Biochemist: The target is a helix-turn-helix domain-containing protein from Burkholderiaceae, possibly just one domain of it.

Its sequence is: MALEPEQAVGEVLRSLRRRKGLPQEALAHAADMERNYVSLIELGRHSPSVRVIWKICAALEVTPSAFLAAAEARLGEHAKRTSASD

The starting minibinder is: PNFPLGGPMTPEEIEEAYRYAAERVEEYASGRREPSLEEVVYVFQLIDPIAEQSPALAGLALRVLRVAMEVLEKFPKLYEETAEALDALGV

Here is the predicted structure of the unmutated complex.
């Protein structure tokens, strides 16, 4: 099963948040949004707007391009793993 | 270019939209073209339809988004203006 871009974004968000030691509620407050919304993004159930990506990245202290590059890397690694098991 | 932003696109329209957006961000990144608010907003408007309507191009659309962000990070005023415009458009 292929990894969707929304899922890759959510995985990166969770990874970076946990690396900073932040609970979802702390990130949500720093990014001026609801904790439930952060949860939906992390689960890959909601595609964040460009504006939301910018707010999250500011709170995580990463550039949006670095955040998205990490998501691209997860898509590439998942596709490679899927192809290898064929 | 006049892609149907609010409705379904044919496979050919999707590929052309991808090619347009990808070429435009590469031109900005290489310095061959100066980014403008109108053009950048249009590129961002194309990304979601491409990704939503073509699973095959969704990963490549994410790459276009990343390059577009890299470009905007070099132009802080344009960055903020683009954010405001996209927010107003619901993108």
């Amino acid at each position: 099963m292929a990894l969707e871009p929304e899922q890759a974004v959510g995985e990166v968000l969770r990874s970076l948040r946990r690396r900073k030691g932040l609970p979802q509620e702390a990130l949500a407050h720093a990014a001026d949004m609801e904790r439930n919304y952060v949860s939906l993004i992390e689960l890959g159930r909601h595609s964040p707007s460009v504006r939301v990506i910018w707010k999250i990245c500011a709170a995580l202290e990463v550039t949006p391009s670095a955040f998205l590059a990490a998501a691209e890397a997860r898509l590439g690694e998942h596709a490679k793993r899927t192809s290898a098991s064929d | 270019p006049n892609f149907p932003l609010g409705g379904p696109m044919t496979p050919e329209e999707i590929e052309e939209a991808y090619r347009y957006a990808a070429e435009r961000v590469e031109e900005y990144a290489s310095g061959r073209r100066e980014p403008s608010l109108e053009e950048v907003v249009y590129v961002f408007q194309l990304i979601d339809p491409i990704a939503e309507q073509s699973p095959a191009l969704a990963g490549l659309a994410l790459r276009v988004l990343r390059v577009a962000m890299e470009v905007l990070e070099k132009f802080p005023k344009l960055y903020e203006e683009t954010a405001e415009a996209l927010d107003a458009l619901g993108v």

Where do they meet?

Structural biologist: All the structures and outcomes here are computed predictions, with no experimental check. The site is mostly helical. The target offers nonpolar surface at Pro5, Val50, Trp54 and Leu68, alongside polar Ser65 and charged Arg51 and Glu72. The binder lays helix 3 across it, flanked by helices 2 and 4. Each variant is made from, and compared with, the best design so far, the template.

Biochemist: What do the binder substitutions Arg66Ala and Glu73Leu do?

Structural biologist: They give a far poorer predicted binder. In helix 3, Arg66 forms a salt bridge with target Glu72, while Glu73 hydrogen-bonds to the side chain and backbone of target Ser65. Neither replacement can make those bonds, which may be why no reliable complex emerges.

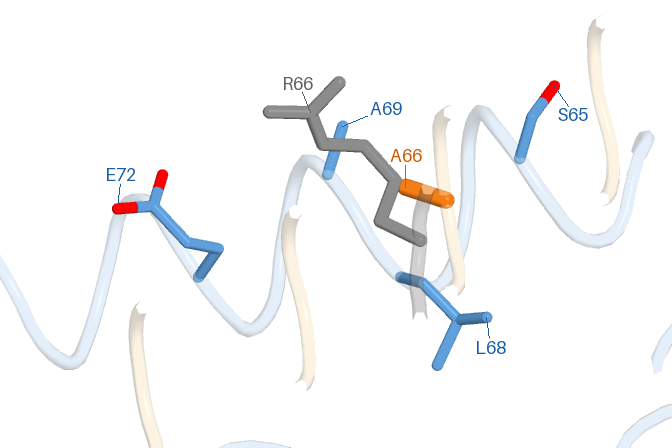
Binder Arg66Ala near target Ser65, Leu68 and Glu72, with the old side chain gray, the new one orange and target residues blue. Here and below, any dashes link polar atoms that lie close in one sampled model; the discussion ignores those that don't recur across predictions.

Biochemist: And Ala58Tyr with Tyr79Leu?

Structural biologist: That variant ranks lower. Tyr58 in helix 3 reaches beyond target Pro5 to Glu6 and Ser47. Leu79 in helix 4 still touches target Trp54 but lacks tyrosine's hydrogen bond to it, a plausible cost.

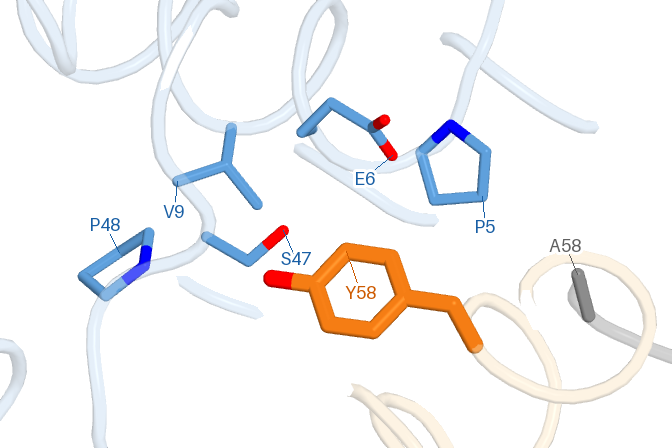
Ala58Tyr beside target Pro5, Glu6 and Ser47.

Biochemist: How about Ala58Leu, Met69Ala and Glu73Ala?

Structural biologist: The calculation strongly disfavors them. Met69 in helix 3 lies among target Val50, Trp54, Pro64, Ser65 and Leu68, whereas alanine reaches only Trp54 and Ser65. Ala73 gives up the hydrogen bonds to Ser65. Leu58 adds contact with target Glu6, apparently too little to compensate.

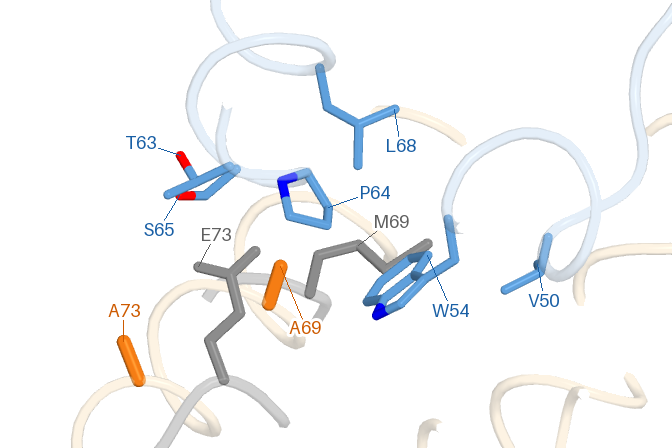
Met69Ala and Glu73Ala facing target Trp54, Pro64 and Ser65.

Biochemist: What happens with Ala83Gly and Asp87Glu?

Structural biologist: This variant is predicted to bind more tightly and becomes the template. In helix 4, Asp87 merely touches target Arg51, but the longer glutamate forms a salt bridge with it. Gly83 only grazes target Trp54, where alanine rested, and binder Phe44 now meets that ring. The bridge is a likely contributor, though the two substitutions are never separated.

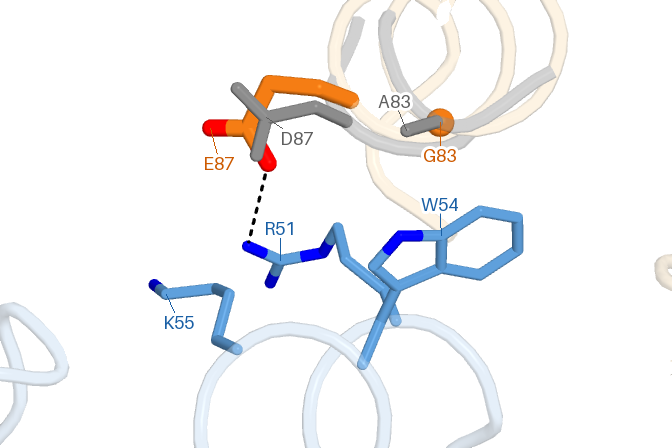
Asp87Glu and Ala83Gly near target Arg51 and Trp54, with the old binder overlaid on the new pose.

Biochemist: And Leu62Phe with Glu70Asn?

Structural biologist: Predicted binding is weaker. Leu62 in helix 3 rests against target Leu68, Ala71 and Glu72. Phenylalanine meets Pro5 and Ile53 instead, perhaps because its ring fits the original spot poorly. Asn70 keeps little of glutamate's contact with target Ser65.

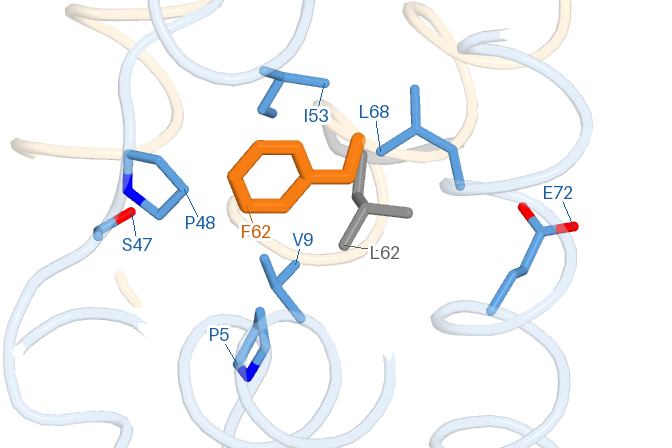
Leu62Phe among target Pro5, Ile53, Leu68 and Glu72.

Biochemist: What about Leu65Tyr and Met69Ile?

Structural biologist: They rank far lower. In helix 3, position 65 keeps target Val50 but loses Leu68, while position 69 keeps target Pro64 and Ser65 but loses Trp54. A bulky ring and a branched side chain may simply be unsuitable shapes here.

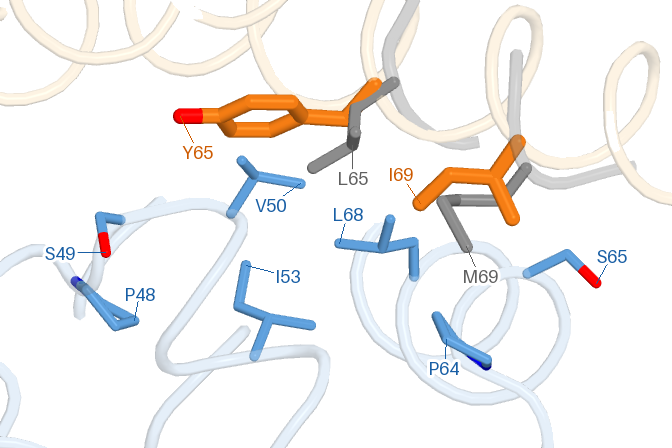
Met69Ile and Leu65Tyr against target Val50, Pro64, Ser65 and Leu68.

Biochemist: Suppose Leu62Phe comes with Leu72Ala and Tyr79Arg?

Structural biologist: That is a much poorer predicted binder, with no dependable placement on the target. In the template, Leu72 in helix 3 and Tyr79 both touch target Trp54. Shrinking one and putting a charge on the other probably disrupts that packing, although Phe62 may share the blame.

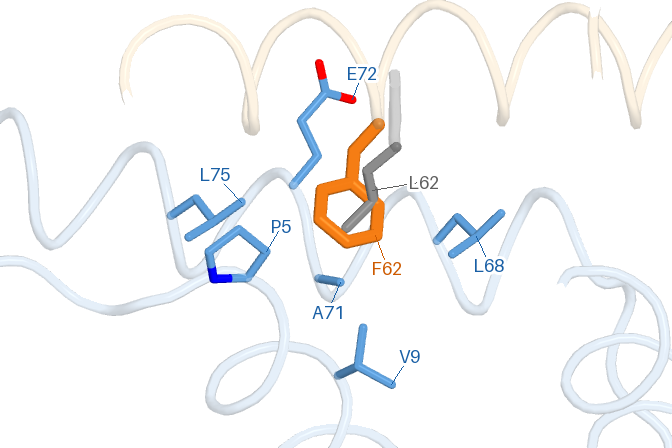
Leu62Phe with target Leu68, Ala71, Glu72 and Leu75.

Biochemist: How do Arg66Met and Leu72Lys fare?

Structural biologist: They are heavily disfavored by the calculation, and the pose is uncertain. Methionine cannot keep the salt bridge to target Glu72, and lysine brings a charge where leucine met target Trp54. Either could be responsible.

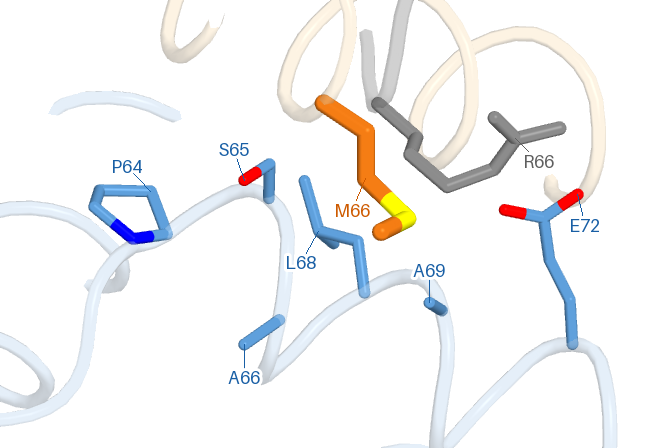
Arg66Met, overlaid on the earlier pose, near target Leu68, Ala69 and Glu72.

Biochemist: And Arg63Ser, Leu72Asp and Glu73Arg?

Structural biologist: The variant ranks far lower and finds no convincing pose. Arg63 in helix 3 touches target Glu72 in the template, and serine may be too short for that. Aspartate seems a poor neighbor for target Trp54, and arginine cannot replace glutamate as a hydrogen-bond acceptor at target Ser65.

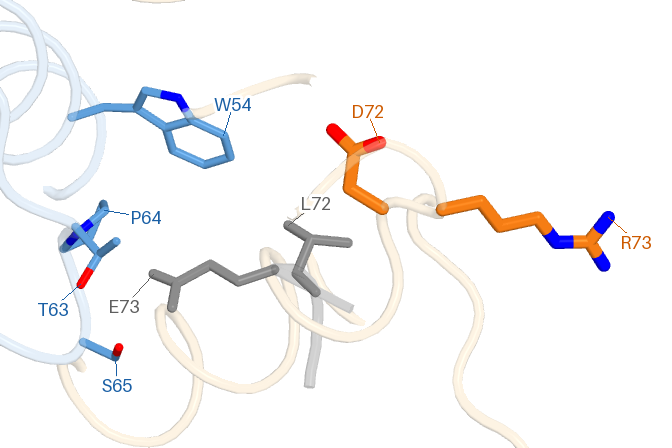
Glu73Arg and Leu72Asp, overlaid on the earlier pose, beside target Trp54 and Ser65.

Biochemist: What of Thr10Ser, Tyr20Trp and Ala68Leu?

Structural biologist: That variant is predicted to bind far more weakly. These binder positions lie in a loop, helix 1 and helix 3, respectively, and none steadily touches the target before or after, so their contacts offer no explanation. Elsewhere, binder Ile47 and Asp48 lose packing with target Val50, and Leu72 with target Trp54, possibly because the binder's helices shift.

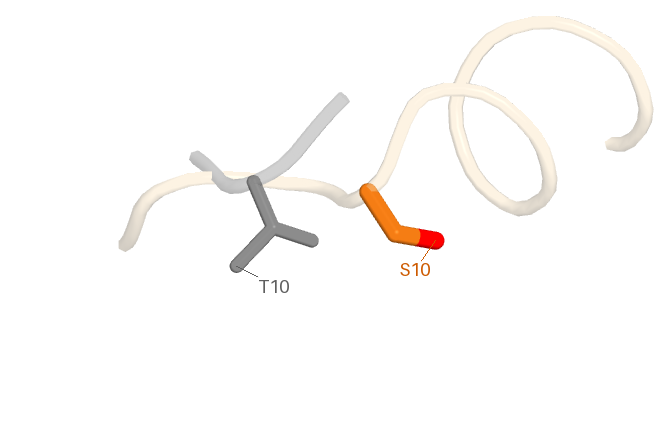
Thr10Ser, with no target residue close enough to draw.

Biochemist: And Ile47Phe with Leu86Gln?

Structural biologist: They rank about the same, so the template stays. Ile47 in helix 2 rests on target Val50, which phenylalanine only brushes. In helix 4, Gln86 trades leucine's contact with target Trp54 for a faint one with Arg51. Both positions appear fairly tolerant.

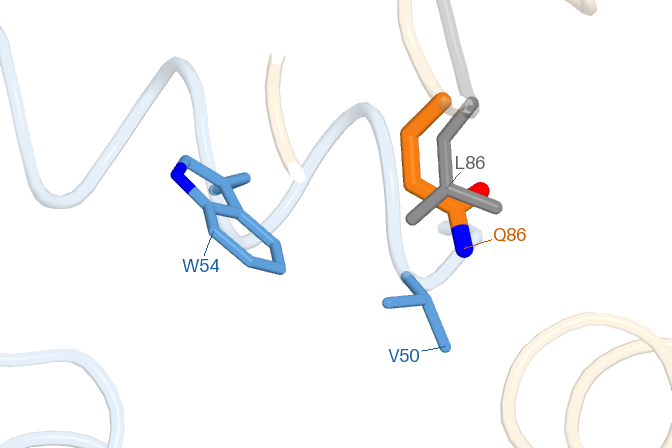
Leu86Gln near target Val50 and Trp54.

Biochemist: What do Glu70Leu and Leu86Phe give?

Structural biologist: A poorer predicted binder. Position 70 still touches target Ser65, position 86 moves from target Trp54 to Arg51, and binder Leu62 loses target Ala71. Since Gln86 also leaves Trp54 without evident cost, the cause is unclear.

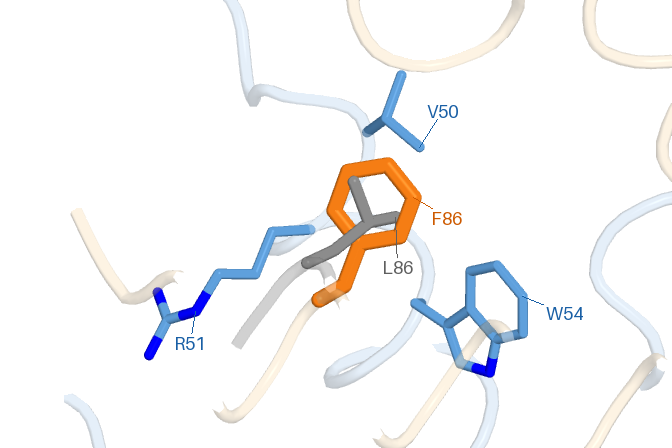
Leu86Phe beside target Val50, Arg51 and Trp54.

Biochemist: How about Ala29Arg, Phe44Leu and Leu62Met?

Structural biologist: The calculation favors this variant, and all three substitutions enter the template. Met62 keeps leucine's contacts with target Leu68, Ala71 and Glu72 and adds Pro5 and Leu75, suggesting that a long, flexible side chain suits this patch. Leu44 in helix 2 keeps target Trp54 but loses Val50, and position 29 in helix 1 still makes no steady contact. Their individual effects remain unknown.

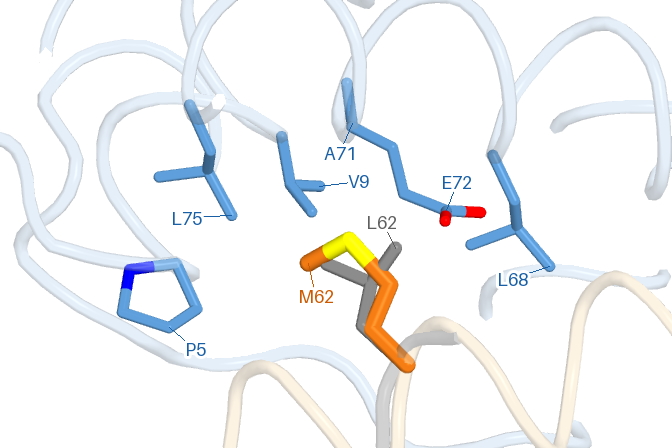
Leu62Met among target Pro5, Leu68, Ala71, Glu72 and Leu75.

Biochemist: And Leu65Ser with Met69Arg?

Structural biologist: Predicted binding is much weaker, with no trustworthy pose. Leu65 covers target Val50 and Leu68, and Met69 covers target Trp54, Pro64 and Ser65. A small polar residue and a charged one probably cannot supply that largely hydrophobic packing.

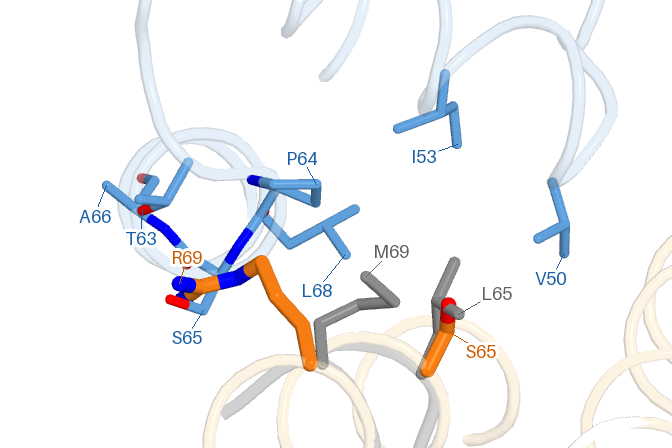
Met69Arg and Leu65Ser, overlaid on the earlier pose, near target Val50, Pro64 and Leu68.

Biochemist: What happens with Arg63Ile, Glu73Gln and Leu86Ala?

Structural biologist: They rank lower. Ile63 still touches target Glu72 and Gln73 keeps the hydrogen bonds to target Ser65, though losing the charges may weaken both interactions. Ala86 no longer reaches target Trp54, and the backbone of binder Val91 loses its hydrogen bond to target Arg51.

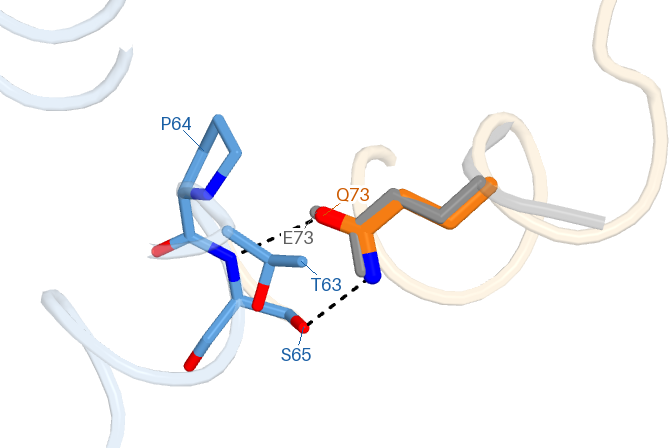
Glu73Gln beside target Thr63, Pro64 and Ser65.

Biochemist: And Leu44Asp, Leu65Glu and Glu73Tyr?

Structural biologist: That is a far poorer predicted binder, and its placement is unresolved. Acids replace leucines that met target Trp54, Val50 and Leu68, where burying charge is presumably costly. Tyrosine is also unlikely to reproduce glutamate's bonds to target Ser65.

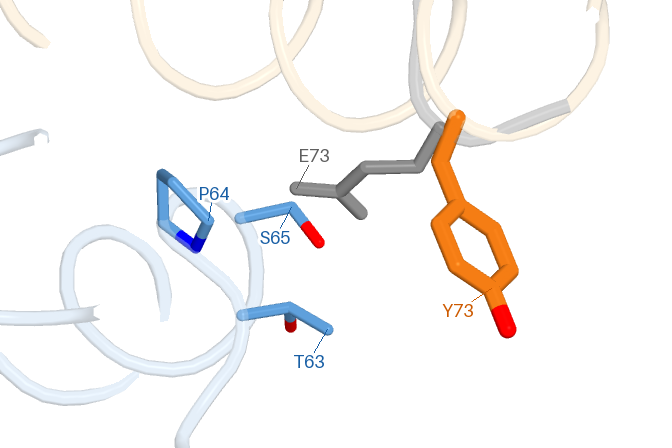
Glu73Tyr, overlaid on the earlier pose, near target Thr63, Pro64 and Ser65.

Biochemist: Which design ranks highest overall?

Structural biologist: The one carrying Ala29Arg, Phe44Leu, Leu62Met, Ala83Gly and Asp87Glu. It is a far better predicted binder than the start, with a confidently modelled interface.

Its sequence is: PNFPLGGPMTPEEIEEAYRYAAERVEEYRSGRREPSLEEVVYVLQLIDPIAEQSPALAGLAMRVLRVAMEVLEKFPKLYEETGEALEALGV

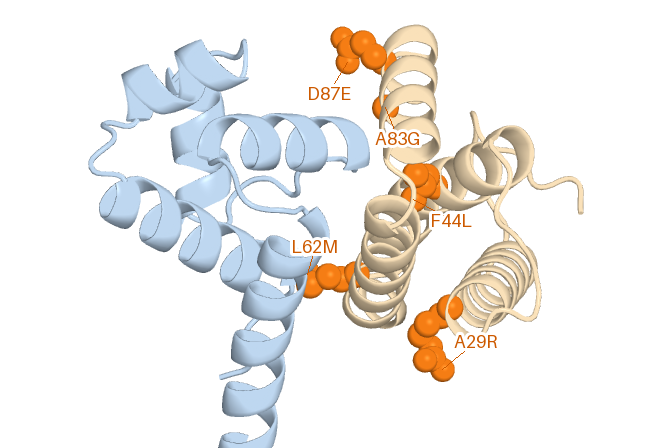
The final complex, with the target pale blue, the binder pale orange and side chains that differ from the start as orange spheres.

Biochemist: So what does this target want from a binder?

Structural biologist: Because the substitutions come in groups, the preferences are inferred. The predictions favor a nonpolar, non-aromatic stripe on helix 3: Met62 spanning target Pro5 and Leu75, Leu65 on target Val50 and Leu68, and Met69 against target Trp54 and Pro64. Binder Leu44, Leu72 and Tyr79 also surround Trp54, with the tyrosine adding a hydrogen bond.

Around that core, they favor matched polar partners: Arg66 for target Glu72, Glu73 for target Ser65, and Glu87 for target Arg51. They disfavor variants that remove the polar bonds at binder positions 66, 73 or 79, put aromatic rings at 62 or 65, shorten or branch Met69, or bring charge into 44, 65, 69 or 72.